User: What surface does my 84-residue minibinder cover on this DUF2158 domain-containing protein from Paracoccaceae?

Target: MKVELGSVVYLKSGGPLMTVEELGEHADARCAWFVDLAVQREWFALAALQPQDPPKAGVASPAKKVVK

Starting binder: SSSSDEDKALAKLVKEIAEEVTKAWLAKKAANGEDLEVDEDDIEEIGEMAKKKLKKSGKIKNPALIPVMVNAAVNNAIKIIEAQ

This is the structural model for those sequences.
Amino acid sequence: MKVELGSVVYLKSGGPLMTVEELGEHADARCAWFVDLAVQREWFALAALQPQDPPKAGVASPAKKVVK
Amino acid sequence: SSSSDEDKALAKLVKEIAEEVTKAWLAKKAANGEDLEVDEDDIEEIGEMAKKKLKKSGKIKNPALIPVMVNAAVNNAIKIIEAQ
Repeated sequence: MKVELGSVVYLKSGGPLMTVEELGEHADARCAWFVDLAVQREWFALAALQPQDPPKAGVASPAKKVVK
Repeated sequence: SSSSDEDKALAKLVKEIAEEVTKAWLAKKAANGEDLEVDEDDIEEIGEMAKKKLKKSGKIKNPALIPVMVNAAVNNAIKIIEAQ
């Protein structure tokens, strides 16, 4: 998996869409995301992140059953 | 100071964009006599409107945030629509 600064990712375990804002020195990345209208930031192991292709609309929901 | 204030500004922008795209989408649906059921095509349309408005706002210093801000705006717009 290739995760870089500016990569759009989500947790492999499931979770919101996030952006990588900083790469750490211990195979981790600081990611930013939203909970409703609140910006959240947290460090995650790169191994826990799944990169996502940039979607046209910014939401990767192939069926309308998923709300992030 | 700058991180927290910037985060609040980003959140405010997401909220403003979500409200704007919701209003535009609802007006279109009303004009066409269409129901308010949101399908995948609607989500894509709302997302494109949000992305354009975010880019035109000139308020996004880090363009890597645009996809997550678009996602947040779409999710909030859908919540507003579903509350109709």

Model: It covers a largely hydrophobic patch of strands and adjoining loops. Binder helix 3 lies across target V8, L17, M18, T19, F34 and L37, while helix 1 meets F34, L37 and V39. Target D36 and R41 supply salt bridges. Nothing here is measured in a lab: structures and outcomes alike are computed predictions.

User: What's the verdict on the binder mutations D7->R and A11->R?

Model: Beneficial, by prediction. In helix 1, position 7 keeps its contact with target V39 but gives up its salt bridge to R41. R11 packs against target L37, which alanine only grazes. The binder shifts, so its E6 now pairs with target R41 and its L10 meets V39. Neither mutation can be credited alone, and both enter the parent sequence, on which the next design builds.

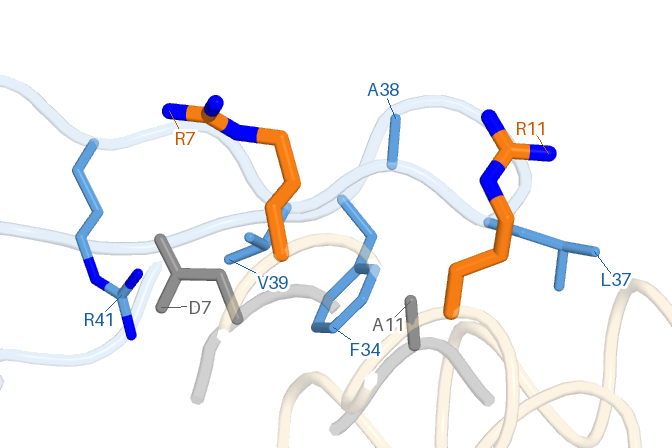
D7->R and A11->R near target F34, L37, V39 and R41, with old side chains gray, new ones orange and target residues blue. Here and below, any dashes link polar atoms that lie close in one sampled model; the description keeps to bonds found in a majority of the models.

User: Predict the consequence of I80->L for target engagement.

Model: Probably no change in engagement. The pose shifts, but neither side chain keeps a lasting target contact from this helix 3 position. The parent sequence retains I80.

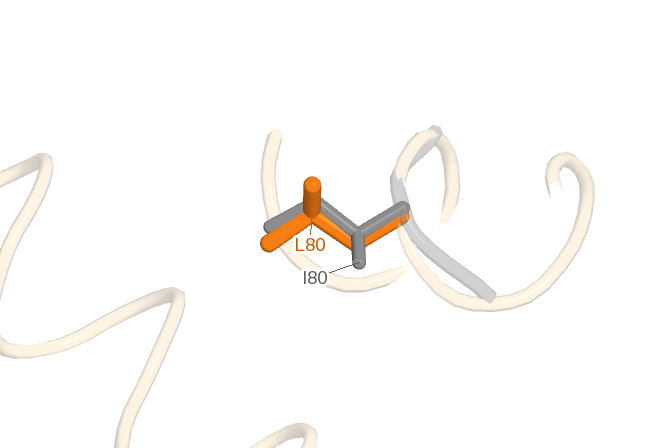
I80->L, with the old binder laid onto the new pose and no target residue close enough to draw.

User: In what direction, if any, would A64->Y with P67->G move binding?

Model: Sharply downward, as modelled, so both are dropped. In helix 3, A64 makes a backbone hydrogen bond to target T19, and P67 rests on target V8. The variant has no reliable placement. Glycine may cost packing and loosen the helix, but this design cannot separate the mutations.

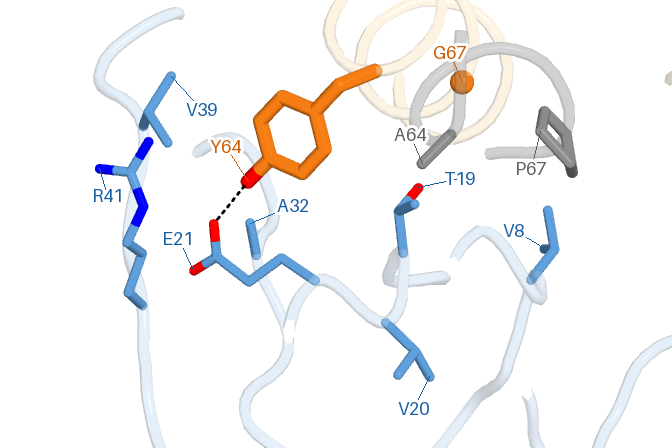
A64->Y and P67->G near target V8, T19, V20 and E21.

User: Should I expect A72->E to leave binding intact, or change it?

Model: Expect a change, much for the worse. A72 in helix 3 sits against target F34, and with glutamate the binder finds no convincing pose. A larger, charged group probably fits poorly against that aromatic ring. A72 stays.

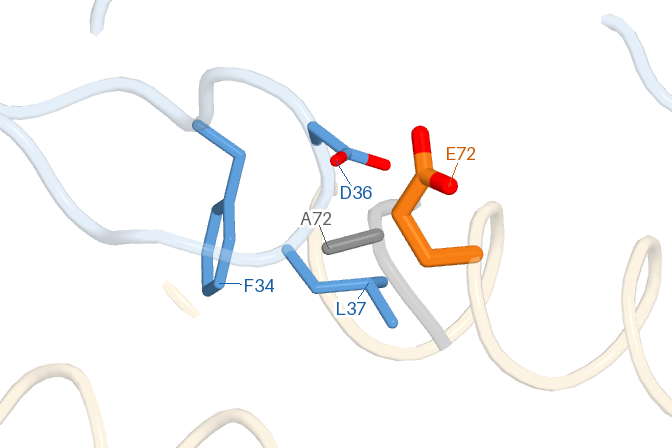
A72->E near target F34, D36 and L37.

User: Quick sanity check on E6->I with E48->M: gain, loss, or wash?

Model: A large predicted loss, so neither is kept. Isoleucine cannot replace E6's salt bridge to target R41, whereas E48 in helix 2 has no stable target contact to lose. That points to position 6, though only by inference, since the variant's placement is uncertain.

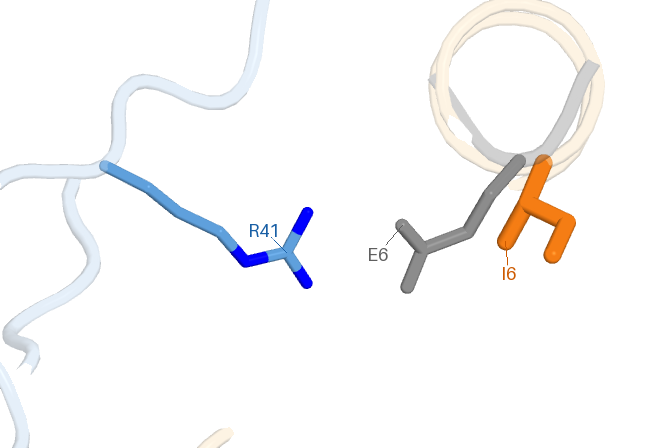
E6->I near target R41, laid onto the parent's pose.

User: Verdict on L10->E with A72->L?

Model: Strongly detrimental in the prediction, and both are discarded. Binder L10 and A72 pack against target V39 and F34 respectively, while the variant has no dependable pose. Glutamate brings charge to a hydrophobic contact, and leucine may crowd the ring. Either could be responsible.

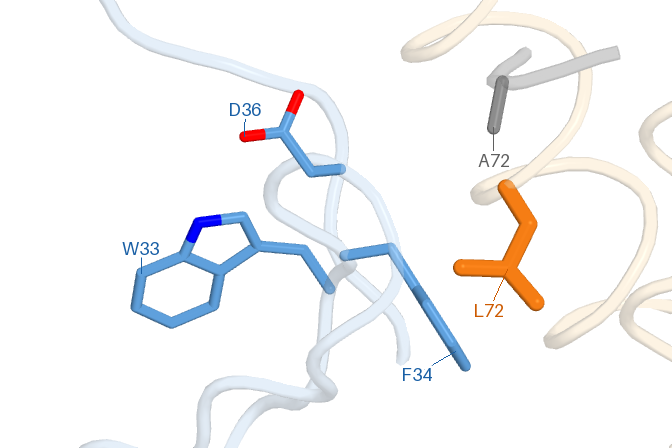
A72->L near target W33, F34 and D36.

User: What do you predict for engagement with E6->D and R11->F?

Model: Probably much weaker engagement, so the parent sequence stands. The new contacts cannot be assigned with confidence. Aspartate keeps E6's charge but may fall short of target R41, and a rigid phenyl ring may not settle against target L37 as flexible R11 does.

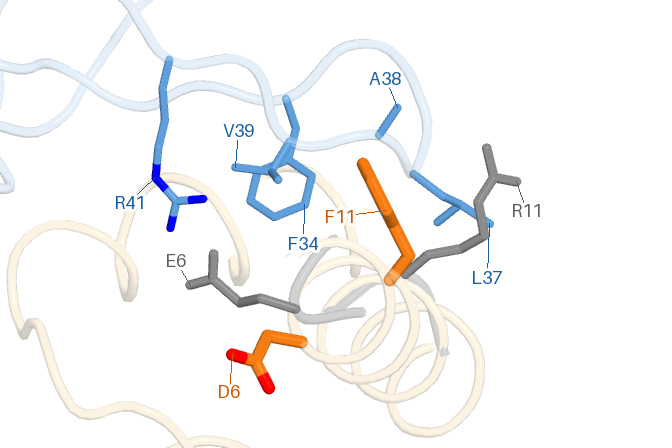
E6->D and R11->F near target F34, L37, V39 and R41, laid onto the parent's pose.

User: Which way, if any, would A64->N with V68->D move binding?

Model: Far downward, by prediction, and neither carries forward. Binder V68 nestles among target M18, T19, W33 and F34, and the variant has no trustworthy pose. Burying a charge there is the likelier problem, since asparagine could in principle keep position 64's backbone bond.

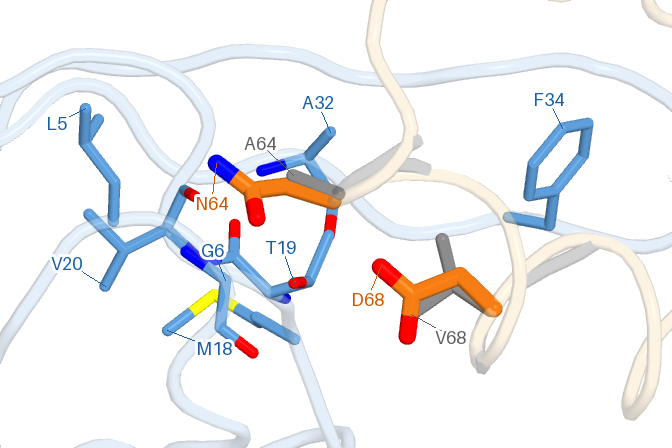
A64->N and V68->D near target L5, G6, M18, T19 and F34, laid onto the parent's pose.

User: Would R7->Y with R11->P leave binding intact, or change it?

Model: Expect it to change greatly for the worse. The arginines lie against target V39 and L37, and their replacements leave the pose unresolved. Proline plausibly disrupts helix 1, although tyrosine may contribute. Both arginines stay.

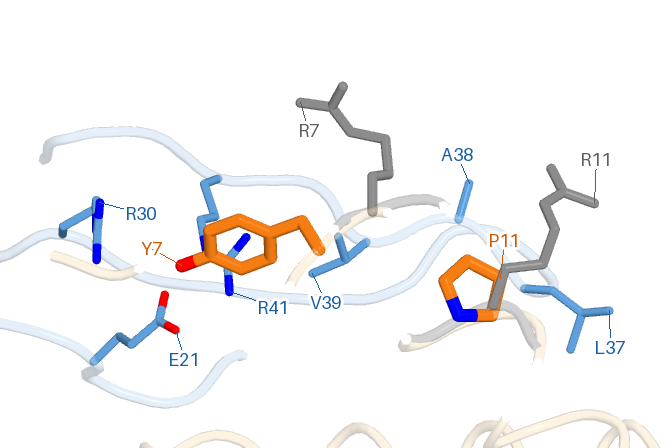
R7->Y and R11->P near target L37, V39 and R41, laid onto the parent's pose.

User: Quick check on L65->E: gain, loss, or wash?

Model: A large computed loss. L65 in helix 3 packs against target E21, so glutamate would put like charges together. Repulsion and lost packing are both plausible, though there is no reliable new pose to inspect. L65 stays.

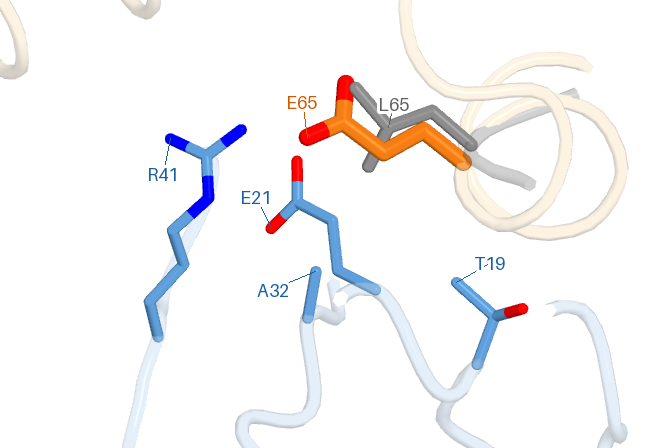
L65->E near target T19, E21, A32 and R41, laid onto the parent's pose.

User: And the verdict on E6->Y with L65->R?

Model: Predicted to be very detrimental, so both are set aside. Arginine might in principle pair with target E21, yet no convincing pose emerges. Position 65 may prefer a nonpolar side chain to either charge, but tyrosine also removes the salt bridge to target R41, which clouds that reading.

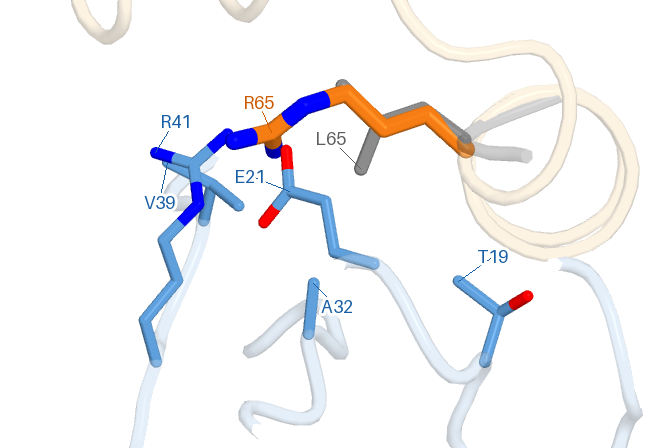
L65->R near target T19, E21 and R41, laid onto the parent's pose.

User: Predict what E44->D with N76->Q does to engagement.

Model: Probably stronger engagement, and both join the parent sequence. Position 44 in helix 2 has no persistent target contact either way. Position 76 in helix 3 touches target L37 before and after, while the pose shifts. Glutamine's extra reach may help, but the contacts don't explain the gain.

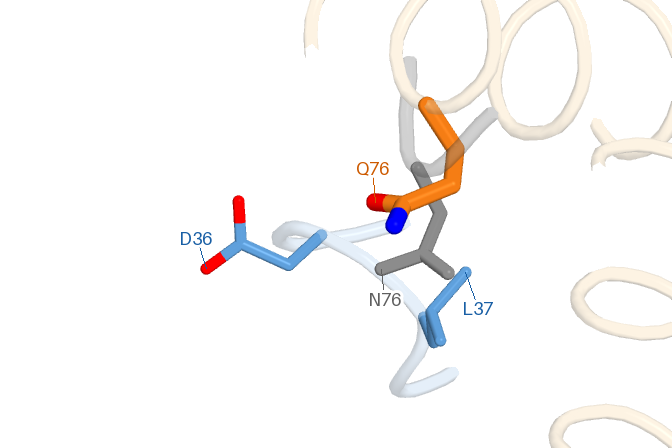
N76->Q near target D36 and L37.

User: In what direction, if any, would E6->R with R7->H move binding?

Model: Steeply downward, as computed, so neither is adopted. Binder E6 pairs with target R41 and R7 lies on target V39, but the variant cannot be placed confidently. Reversing the charge likely turns attraction into repulsion, and histidine may also pack less well.

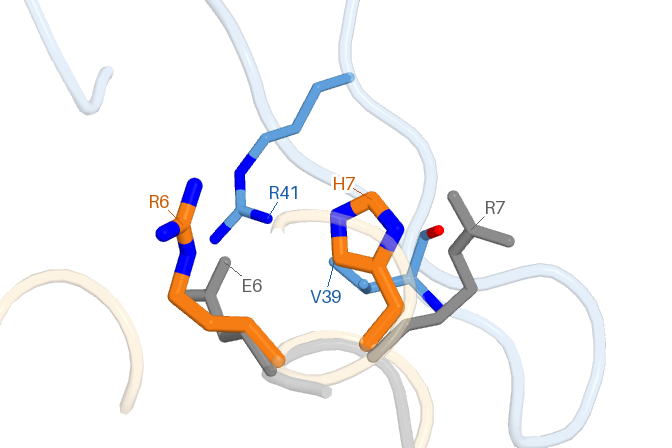
E6->R and R7->H near target V39 and R41, laid onto the parent's pose.

User: Should I expect A64->F to preserve binding, or change it?

Model: Expect a change for the better. F64 keeps the backbone hydrogen bond to target T19 and adds packing against target L5 and G6. The ring apparently covers surface that alanine cannot reach. It enters the parent sequence.

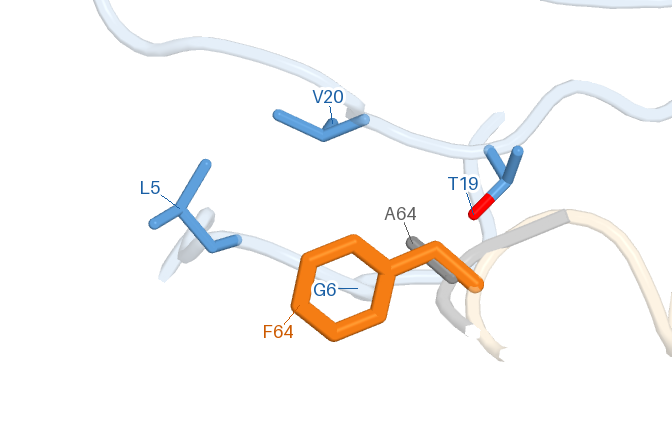
A64->F near target L5, G6, T19 and V20.

User: Sanity check on F64->Y: gain, loss, or wash?

Model: A predicted wash, so F64 stays. Tyrosine makes the same contacts with target L5, G6 and T19, and its hydroxyl seems to add nothing. This tolerance suggests that P67->G drives the loss when paired with A64->Y, although that design has a different parent sequence.

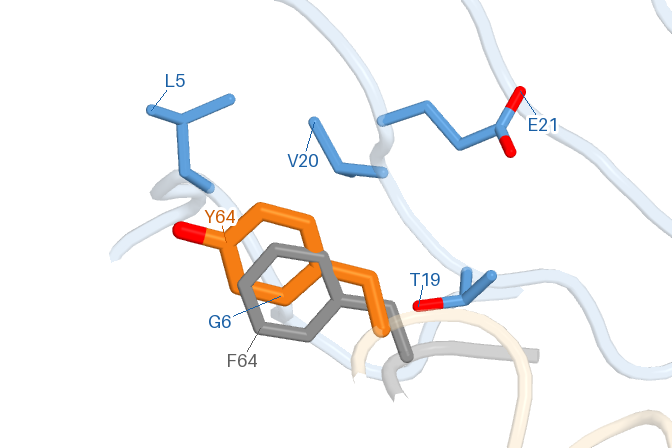
F64->Y near target L5, G6, T19 and E21.

User: Verdict on E6->G with R11->K?

Model: Detrimental, by prediction, and neither is kept. Lysine still packs against target L37 as arginine does, but glycine loses the salt bridge to target R41 and makes no regular contact in its place. That loss is the likelier cause, perhaps along with a less stable helix.

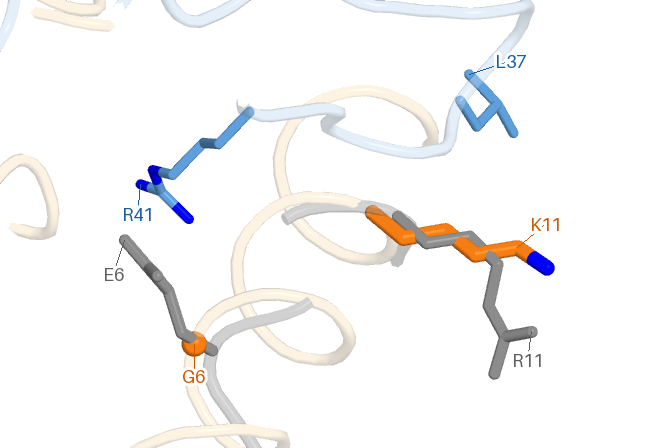
E6->G and R11->K near target L37 and R41.

User: Which design is best overall, and what does this target want from a binder?

Model: The best carries D7->R, A11->R, E44->D, A64->F and N76->Q. It is predicted to bind far better than the start, with a confidently modelled interface.

Final binder: SSSSDERKALRKLVKEIAEEVTKAWLAKKAANGEDLEVDEDDIDEIGEMAKKKLKKSGKIKNPFLIPVMVNAAVNQAIKIIEAQ

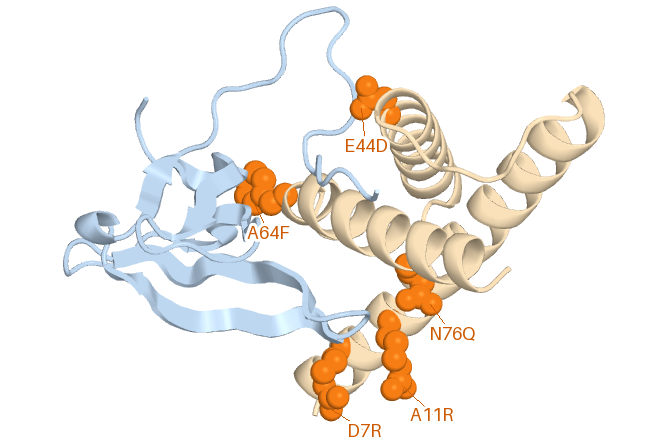
The final complex, with the target pale blue, the binder pale orange and side chains that differ from the start as orange spheres.

The predictions favor a close-fitting nonpolar core on binder helix 3. That means an aromatic ring at 64 over target L5 and G6, with its backbone bonded to T19, and proline at 67 against target V8. It also means valine at 68 on target M18, T19 and F34, a small alanine at 72 beside target F34, and leucine retained at 65.

Around that core, they favor side chains long enough to pack on the target: binder R7 and L10 on V39, and binder R11, V14, K15 and Q76 on L37. Binder E6 and K79 supply complementary charges to target R41 and D36. Every design that replaces E6 fares worse, though each also carries a second mutation.

They disfavor acidic residues at binder 65 and 72. On the less certain evidence of paired mutations, they also disfavor acids at 10 and 68, arginine at 65, extra bulk at 72, proline or phenylalanine at 11, and glycine at 67.